Client: My target is a PKD domain-containing protein from Microbacteriaceae, possibly just one domain of it: MTIEEVASFFVERPRQSMEPDGWAIVGLDANFIAAASRHTRSATLLGAPAEVRFSPLRYDWSYGDGVTRQAHGPGATWATLQLSEFSPTSTSHAYGSPGTFTVALTVRYSAEYRYAGGPWQPVPGELSAPANDLVVSVLSAQTVLVDQHCGTNPAGPGC

My starting design is a 70-residue minibinder: MGKYRFIVSANPIDEEKVEPLIDDGEKIFVDKEDITVYIDRESDKESPTEITPEEIKLAEEAFKKLKELQ

This is the structural model for those sequences.
Amino acid sequence: MTIEEVASFFVERPRQSMEPDGWAIVGLDANFIAAASRHTRSATLLGAPAEVRFSPLRYDWSYGDGVTRQAHGPGATWATLQLSEFSPTSTSHAYGSPGTFTVALTVRYSAEYRYAGGPWQPVPGELSAPANDLVVSVLSAQTVLVDQHCGTNPAGPGC
Amino acid sequence: MGKYRFIVSANPIDEEKVEPLIDDGEKIFVDKEDITVYIDRESDKESPTEITPEEIKLAEEAFKKLKELQ
């Protein structure tokens, strides 16, 4: 069975998500996470089941600012990784300027086939499937002291 | 200990023009004309990266409402 024949079984569409949800802060990492699984598709061929099993191999991110990443795993939430919000992860990205960016993910799969309940056999080559796009609003952030004790700081905000 | 305003904005932030908002008890304010979210806090810290998960969710809801009004 060839990779072209395997493509007709249609890989299940992968998904992606991010945290924070839909926005990021310039200079701080936003965490991008894939959801893709090993899965099986089947059809009848010459009176018996033909089955294809797809397995995720690699995760190709385009963060929309010209930066790309080839990851070998799907990533995980900061909570799952026991990290603070805005921490770097294996799949995170920090934007250098504010703007609106479209983040694309393509998942690469290997395939195995079996016929009539026989053993799984590898299919040479790879298939790719795009996930849902994410639209990210990247914002600037700043902390300002707004103490209202003008006698102590007459030049301060709110004075 | 001080009162701080964490400002998240699509626009350039001018510290000299930041004024206190009169809002007893509200931590998050939205300025739809400047596409800006304000998160007020009291702290003896100066780190802007110490935002809580609750504050992140409030900022997300405020930003979502701001985008719906545009």

Where do they meet?

Consultant: The binder's first strand pairs with a target strand: binder K3, R5, I7 and S9 make backbone hydrogen bonds to target V146, V144, Q142 and S140. The binder's helix lies against target W23, E85, F86, S137 and L139. All structures and effects here come from computational predictions assessed at the interface, not from measurements.

Client: What does G2->K do to the binder?

Consultant: It makes no real difference in silico. The glycine, in the first strand, only grazes target L145. Lysine rests against it, but that added contact apparently counts for little. The starting design remains the current lead.

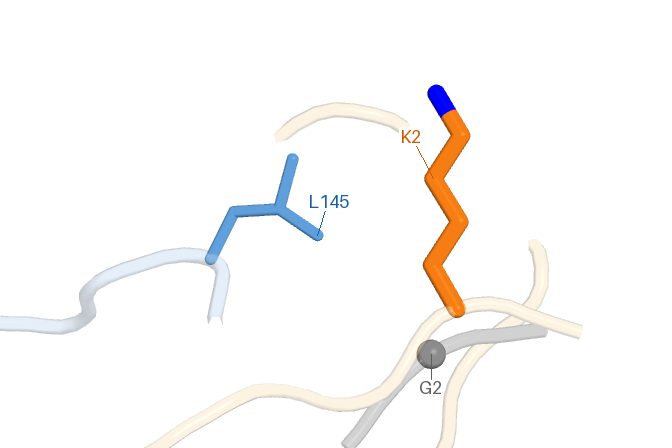
G2->K beside target L145, with the old side chain gray, the new one orange and target residues blue. Here and below, any dashes link polar atoms that lie close in one sampled model; a bond that most other predictions lack is treated as absent in the text.

Client: And K3->L + E15->D + I56->L + A59->K?

Consultant: That is a predicted loss, with no reliable placement on the target. In the current lead, K3 pairs with target V146, loop residue E15 hydrogen-bonds to target Q142, and the helix sets I56 against target E85 and F86 and A59 against target W23. Any of these edits could be responsible.

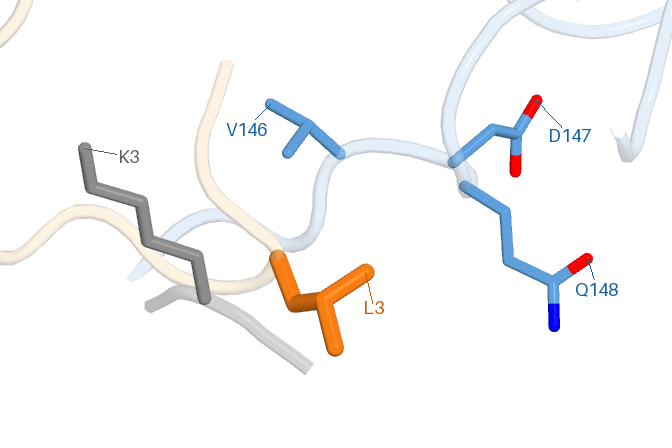
K3->L with target V146, D147 and Q148.

Client: What about E60->W, in the helix?

Consultant: It underperforms in silico. The glutamate touches target W23 and hydrogen-bonds to the backbone of target D21. The variant has no dependable pose, so I can only infer that tryptophan is too bulky here.

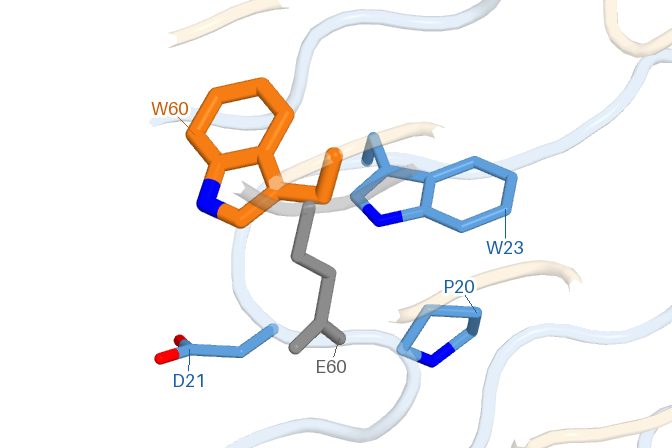
E60->W laid onto the earlier pose, with target P20, D21 and W23.

Client: How does V8->S + P20->T + P53->R + I56->L fare?

Consultant: It brings a predicted loss, and the docking becomes uncertain. Binder V8 lies against target L139, binder P20 brushes target P157, and binder P53 and I56 cover the target's E85 and F86 patch. Small, polar serine may give up useful nonpolar contact, though nothing isolates it.

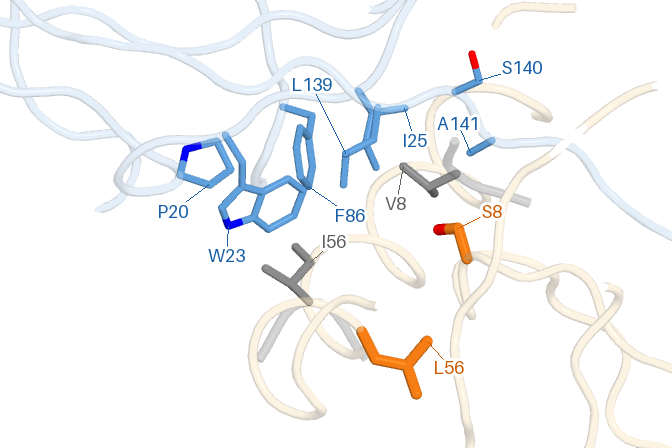
I56->L and V8->S with target residues including F86 and L139.

Client: And K3->P alone?

Consultant: Proline underperforms in silico, leaving no trustworthy pose. K3 pairs with the backbone of target V146. Proline lacks an amide hydrogen and fits poorly in strands, which probably disturbs that pairing.

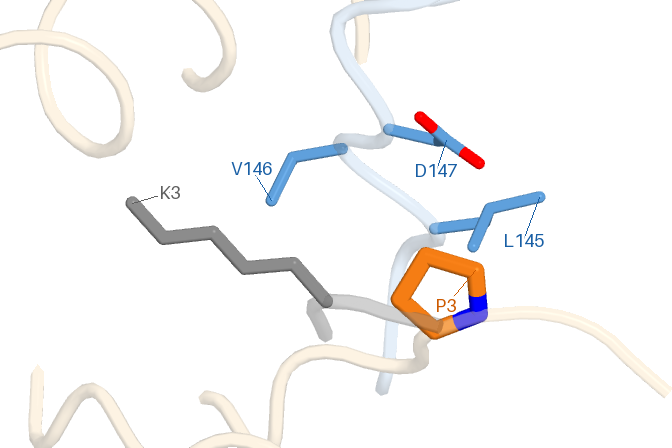
K3->P laid onto the earlier pose, with target L145, V146 and D147.

Client: What happens with F63->Y, in the helix?

Consultant: It gives a predicted gain and becomes the current lead. Phenylalanine touches target S137 and L139, while tyrosine touches target S137 and W23. It keeps an aromatic ring, and its polar tip may suit this partly polar surface, although no new hydrogen bond appears.

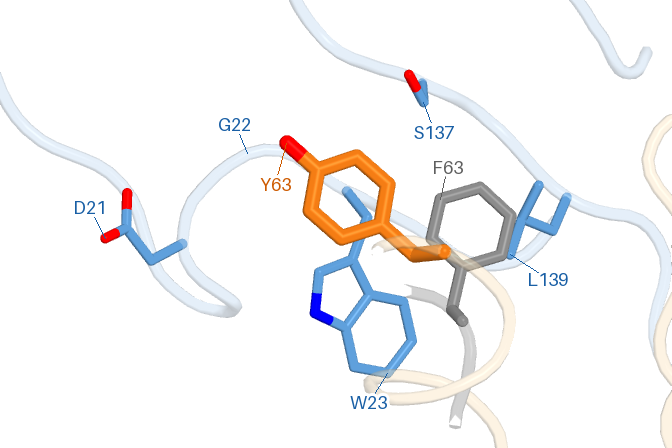
F63->Y with target D21, G22, W23, S137 and L139.

Client: From there, K3->R + E19->Y + I56->L + K67->E?

Consultant: The predicted loss is large, and no convincing complex forms. In the current lead, K3 pairs with target V146 and D147, and I56 touches target F86, while E19 and K67 have no lasting contact. I56->L has appeared in earlier losing sets, but never alone, so it is only a suspect.

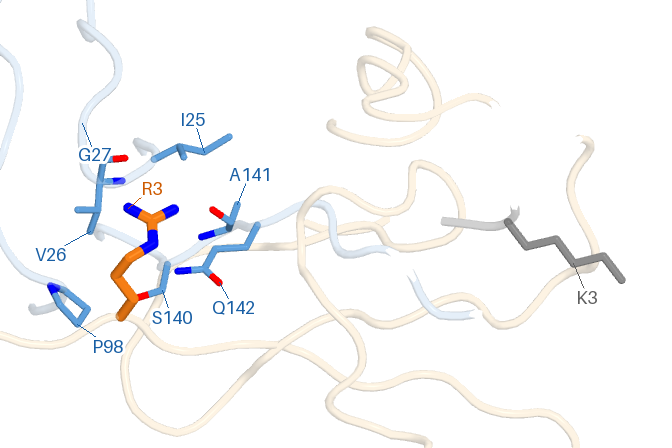
K3->R laid onto the earlier pose, with target residues including I25, P98 and Q142.

Client: What about K3->R + V8->M + N11->E + R41->E?

Consultant: This set underperforms badly in silico, with no settled pose. Besides altering K3 and V8 in the pairing strand, it changes loop residue N11, whose backbone hydrogen-bonds to target S140, and R41, which skims target T143 from the third strand. K3->R recurs, but its effect cannot be separated.

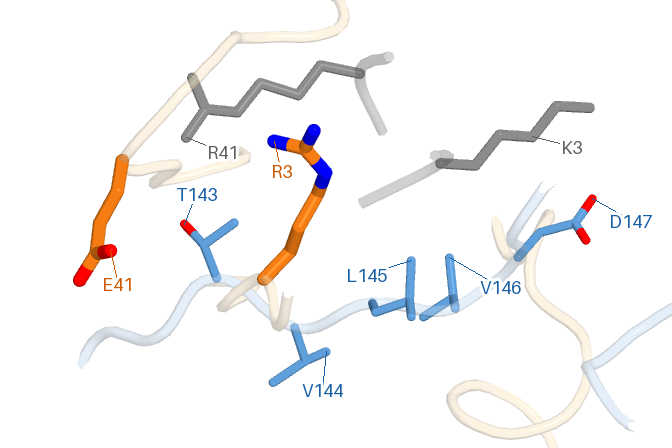
K3->R and R41->E laid onto the earlier pose, with target T143 through D147.

Client: And E15->L + R41->F + E60->K?

Consultant: Together they outperform the current lead by a wide margin in silico, and replace it. L15 touches target Q142 and V144, as the glutamate does. F41 settles against target T143, which arginine hardly reaches. K60 keeps the contact with target W23 and adds a salt bridge to target E85.

Elsewhere, binder E55 gains contact with target T143, while binder K3, I13 and V18 lose contact with target D147, Q142 and V144, respectively. The ring and the charge pairing are plausible contributors, but the credit belongs to the set.

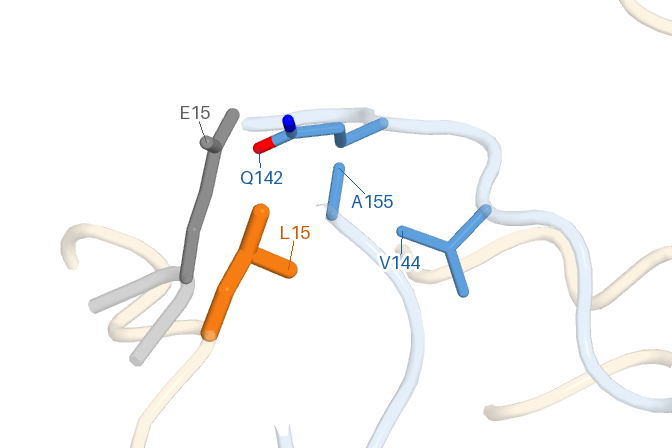
E15->L with target Q142, V144 and A155.

Client: What does A59->I do?

Consultant: It causes a large predicted loss. Alanine sits against target W23. Isoleucine reaches target I25 as well, and binder F6 and I13 pick up contacts too, so the amount of contact does not explain the result. Perhaps the branched side chain crowds the helix against the target.

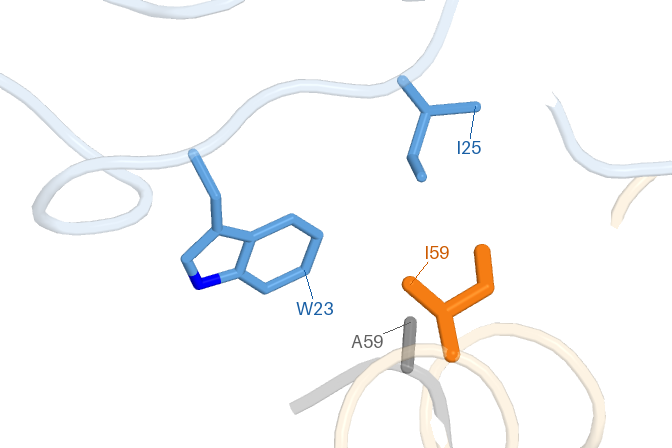
A59->I with target W23 and I25.

Client: How about G2->K + F6->L + I35->K + I51->F?

Consultant: This round yields a predicted gain and a new current lead. At loop position 51, isoleucine touches target L28, whereas phenylalanine spans target I25, L28 and A141, a nonpolar patch well suited to a ring. Binder L6 gives up the contact with target A141 and only skims target Q142 and T143.

K2 rests on target L145, binder position 35 stays clear of the target, and binder P48 now meets target V144. F51 may be filling room freed at position 6, but no variant isolates that.

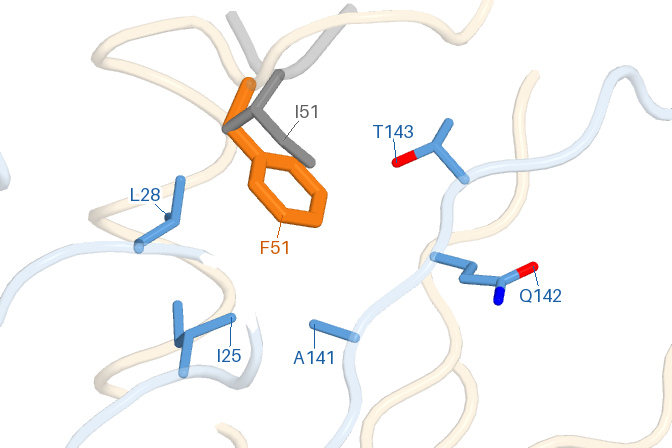
I51->F with target I25, L28, A141, Q142 and T143.

Client: Then L6->W + P12->V + E19->Q + F51->E?

Consultant: That underperforms sharply in silico, and its placement is unreliable. In the current lead, P12 touches target P98, and E19 makes a backbone hydrogen bond with target G158. Replacing F51 puts a charge where nonpolar contact was, and tryptophan adds bulk at position 6. Either could hurt, as could the other loop edits.

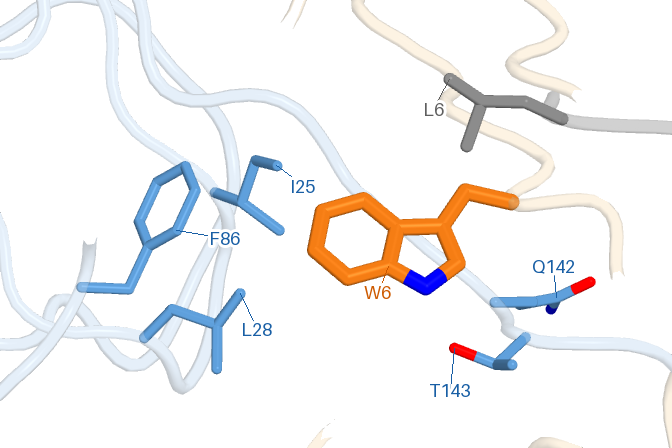
L6->W with target I25, L28, F86, Q142 and T143.

Client: What if we restore the glutamate with L15->E?

Consultant: The prediction is essentially unchanged, so the current lead stays. Leucine lies against target Q142 and glutamate only brushes it, while binder K3 gains contact with target V146. This suggests the earlier large gain owes more to R41->F, E60->K or both.

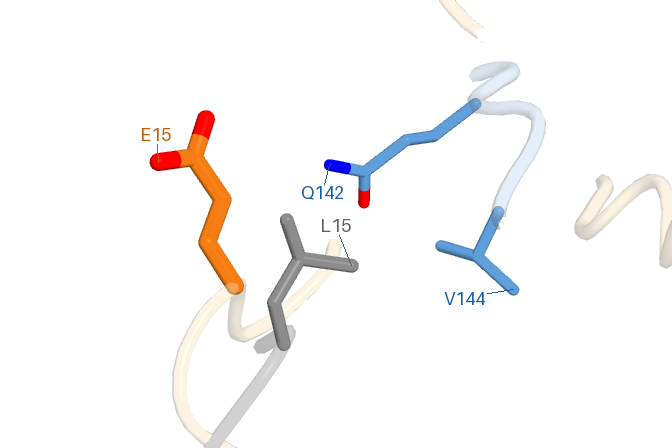
L15->E with target Q142 and V144.

Client: And V8->I + L15->A + A59->P?

Consultant: The result is a predicted loss. I8 keeps the contact with target L139, but A15 scarcely reaches target Q142 and V144, and P59 lets go of target W23. Binder F51 also loses target A141, and binder E55 loses its hydrogen bond to target T143. Proline distorting the helix is a reasonable guess, though it is not isolated.

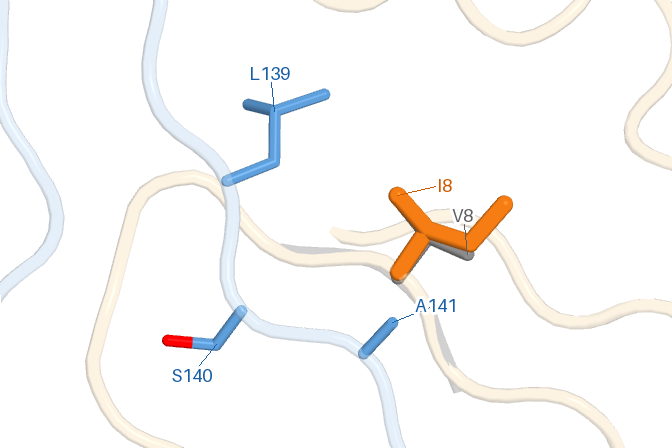
V8->I with target L139, S140 and A141.

Client: What about I13->L + L15->I + E55->A + A59->V?

Consultant: It underperforms the current lead in silico. In the loop, L13 preserves the contacts with target S140, A141 and Q142, but I15 drifts from target Q142. A55 cannot make the hydrogen bond to target T143, and binder P48 loses target V144. V59 touches target W23 and I25, echoing isoleucine, so crowding may contribute.

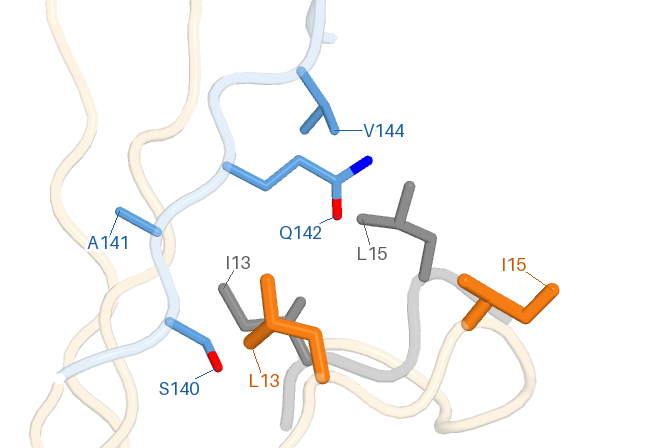
I13->L and L15->I with target S140, A141, Q142 and V144.

Client: Does L15->F change anything?

Consultant: It comes out about level in silico, and is not carried forward. The ring touches target Q142 just as leucine does, while binder K3 and R5 gain contact with target V146 and V144. Position 15 seems to tolerate quite different chemistry.

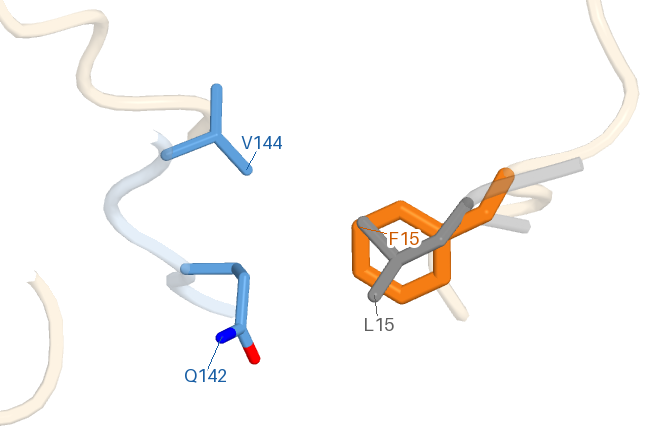
L15->F with target Q142 and V144.

Client: How does L6->H + I13->S + E19->V + K45->S do?

Consultant: It shows a heavy predicted loss, with no credible pose. I13 covers target S140, A141 and Q142, and serine offers much less surface. Binder L6 and K45 only graze the target around T143, while binder E19 bonds through its backbone to target G158. Losing I13 is a plausible cause, but the edits cannot be told apart.

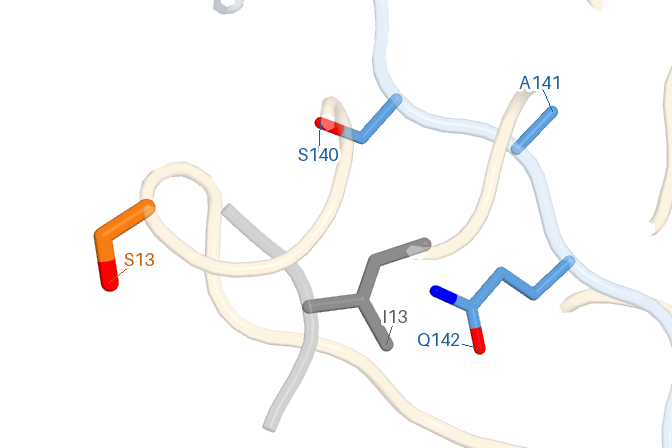
I13->S laid onto the earlier pose, with target S140, A141 and Q142.

Client: And S9->V?

Consultant: Alone, it produces a large predicted loss and an uncertain binding mode. S9 pairs with target S140 through the backbone, which valine could also do, so that contact does not explain it. The end of this strand may need a small or polar side chain.

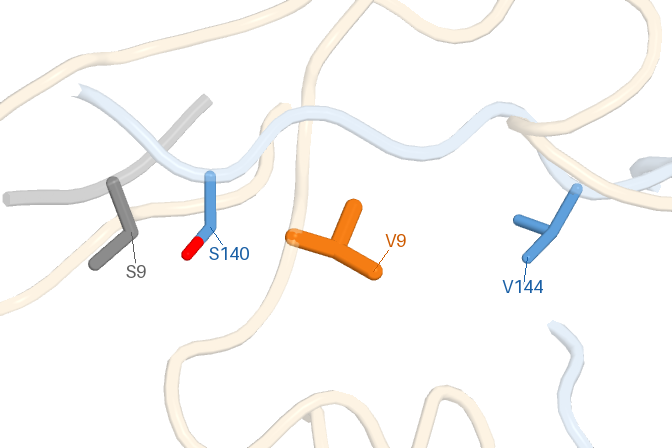
S9->V laid onto the earlier pose, with target S140 and V144.

Client: Which design comes out best overall?

Consultant: The current lead, carrying G2->K + F6->L + E15->L + I35->K + R41->F + I51->F + E60->K + F63->Y. It far outperforms the start in silico, with a confidently predicted interface: MKKYRLIVSANPIDLEKVEPLIDDGEKIFVDKEDKTVYIDFESDKESPTEFTPEEIKLAKEAYKKLKELQ

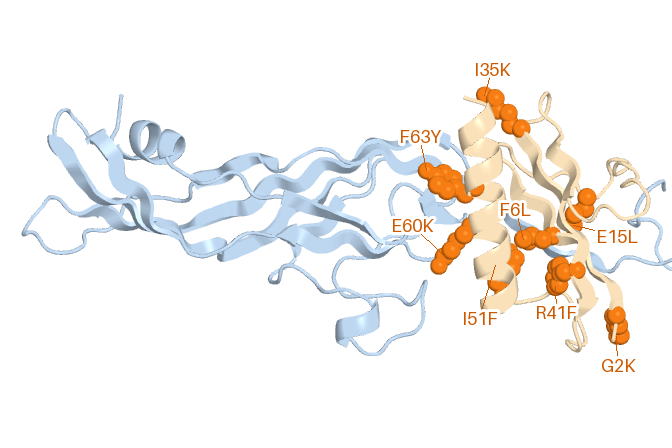
The final complex, with the target pale blue, the binder pale orange and side chains that differ from the start as orange spheres.

Client: So what does this target want from a binder?

Consultant: The predictions favor unbroken strand pairing from binder positions 3, 5, 7 and 9 to target V146, V144, Q142 and S140. Nonpolar side chains flank it, with binder V8 on target L139 and binder I13 over target S140 to Q142.

Around target W23, they favor a small alanine at binder position 59 and tyrosine at 63. With less certainty, because these arrive in groups, they favor phenylalanine at 41 against target T143, phenylalanine at 51 on the target's I25, L28 and A141 patch, and lysine at 60. That lysine still touches target W23 in the final model, though its salt bridge is absent. Binder positions 2 and 15 look forgiving.

The predictions argue against proline at binder position 3, valine at 9, isoleucine at 59 and tryptophan at 60. Every replacement for A59 appears in a losing design, even those that touch more of the target.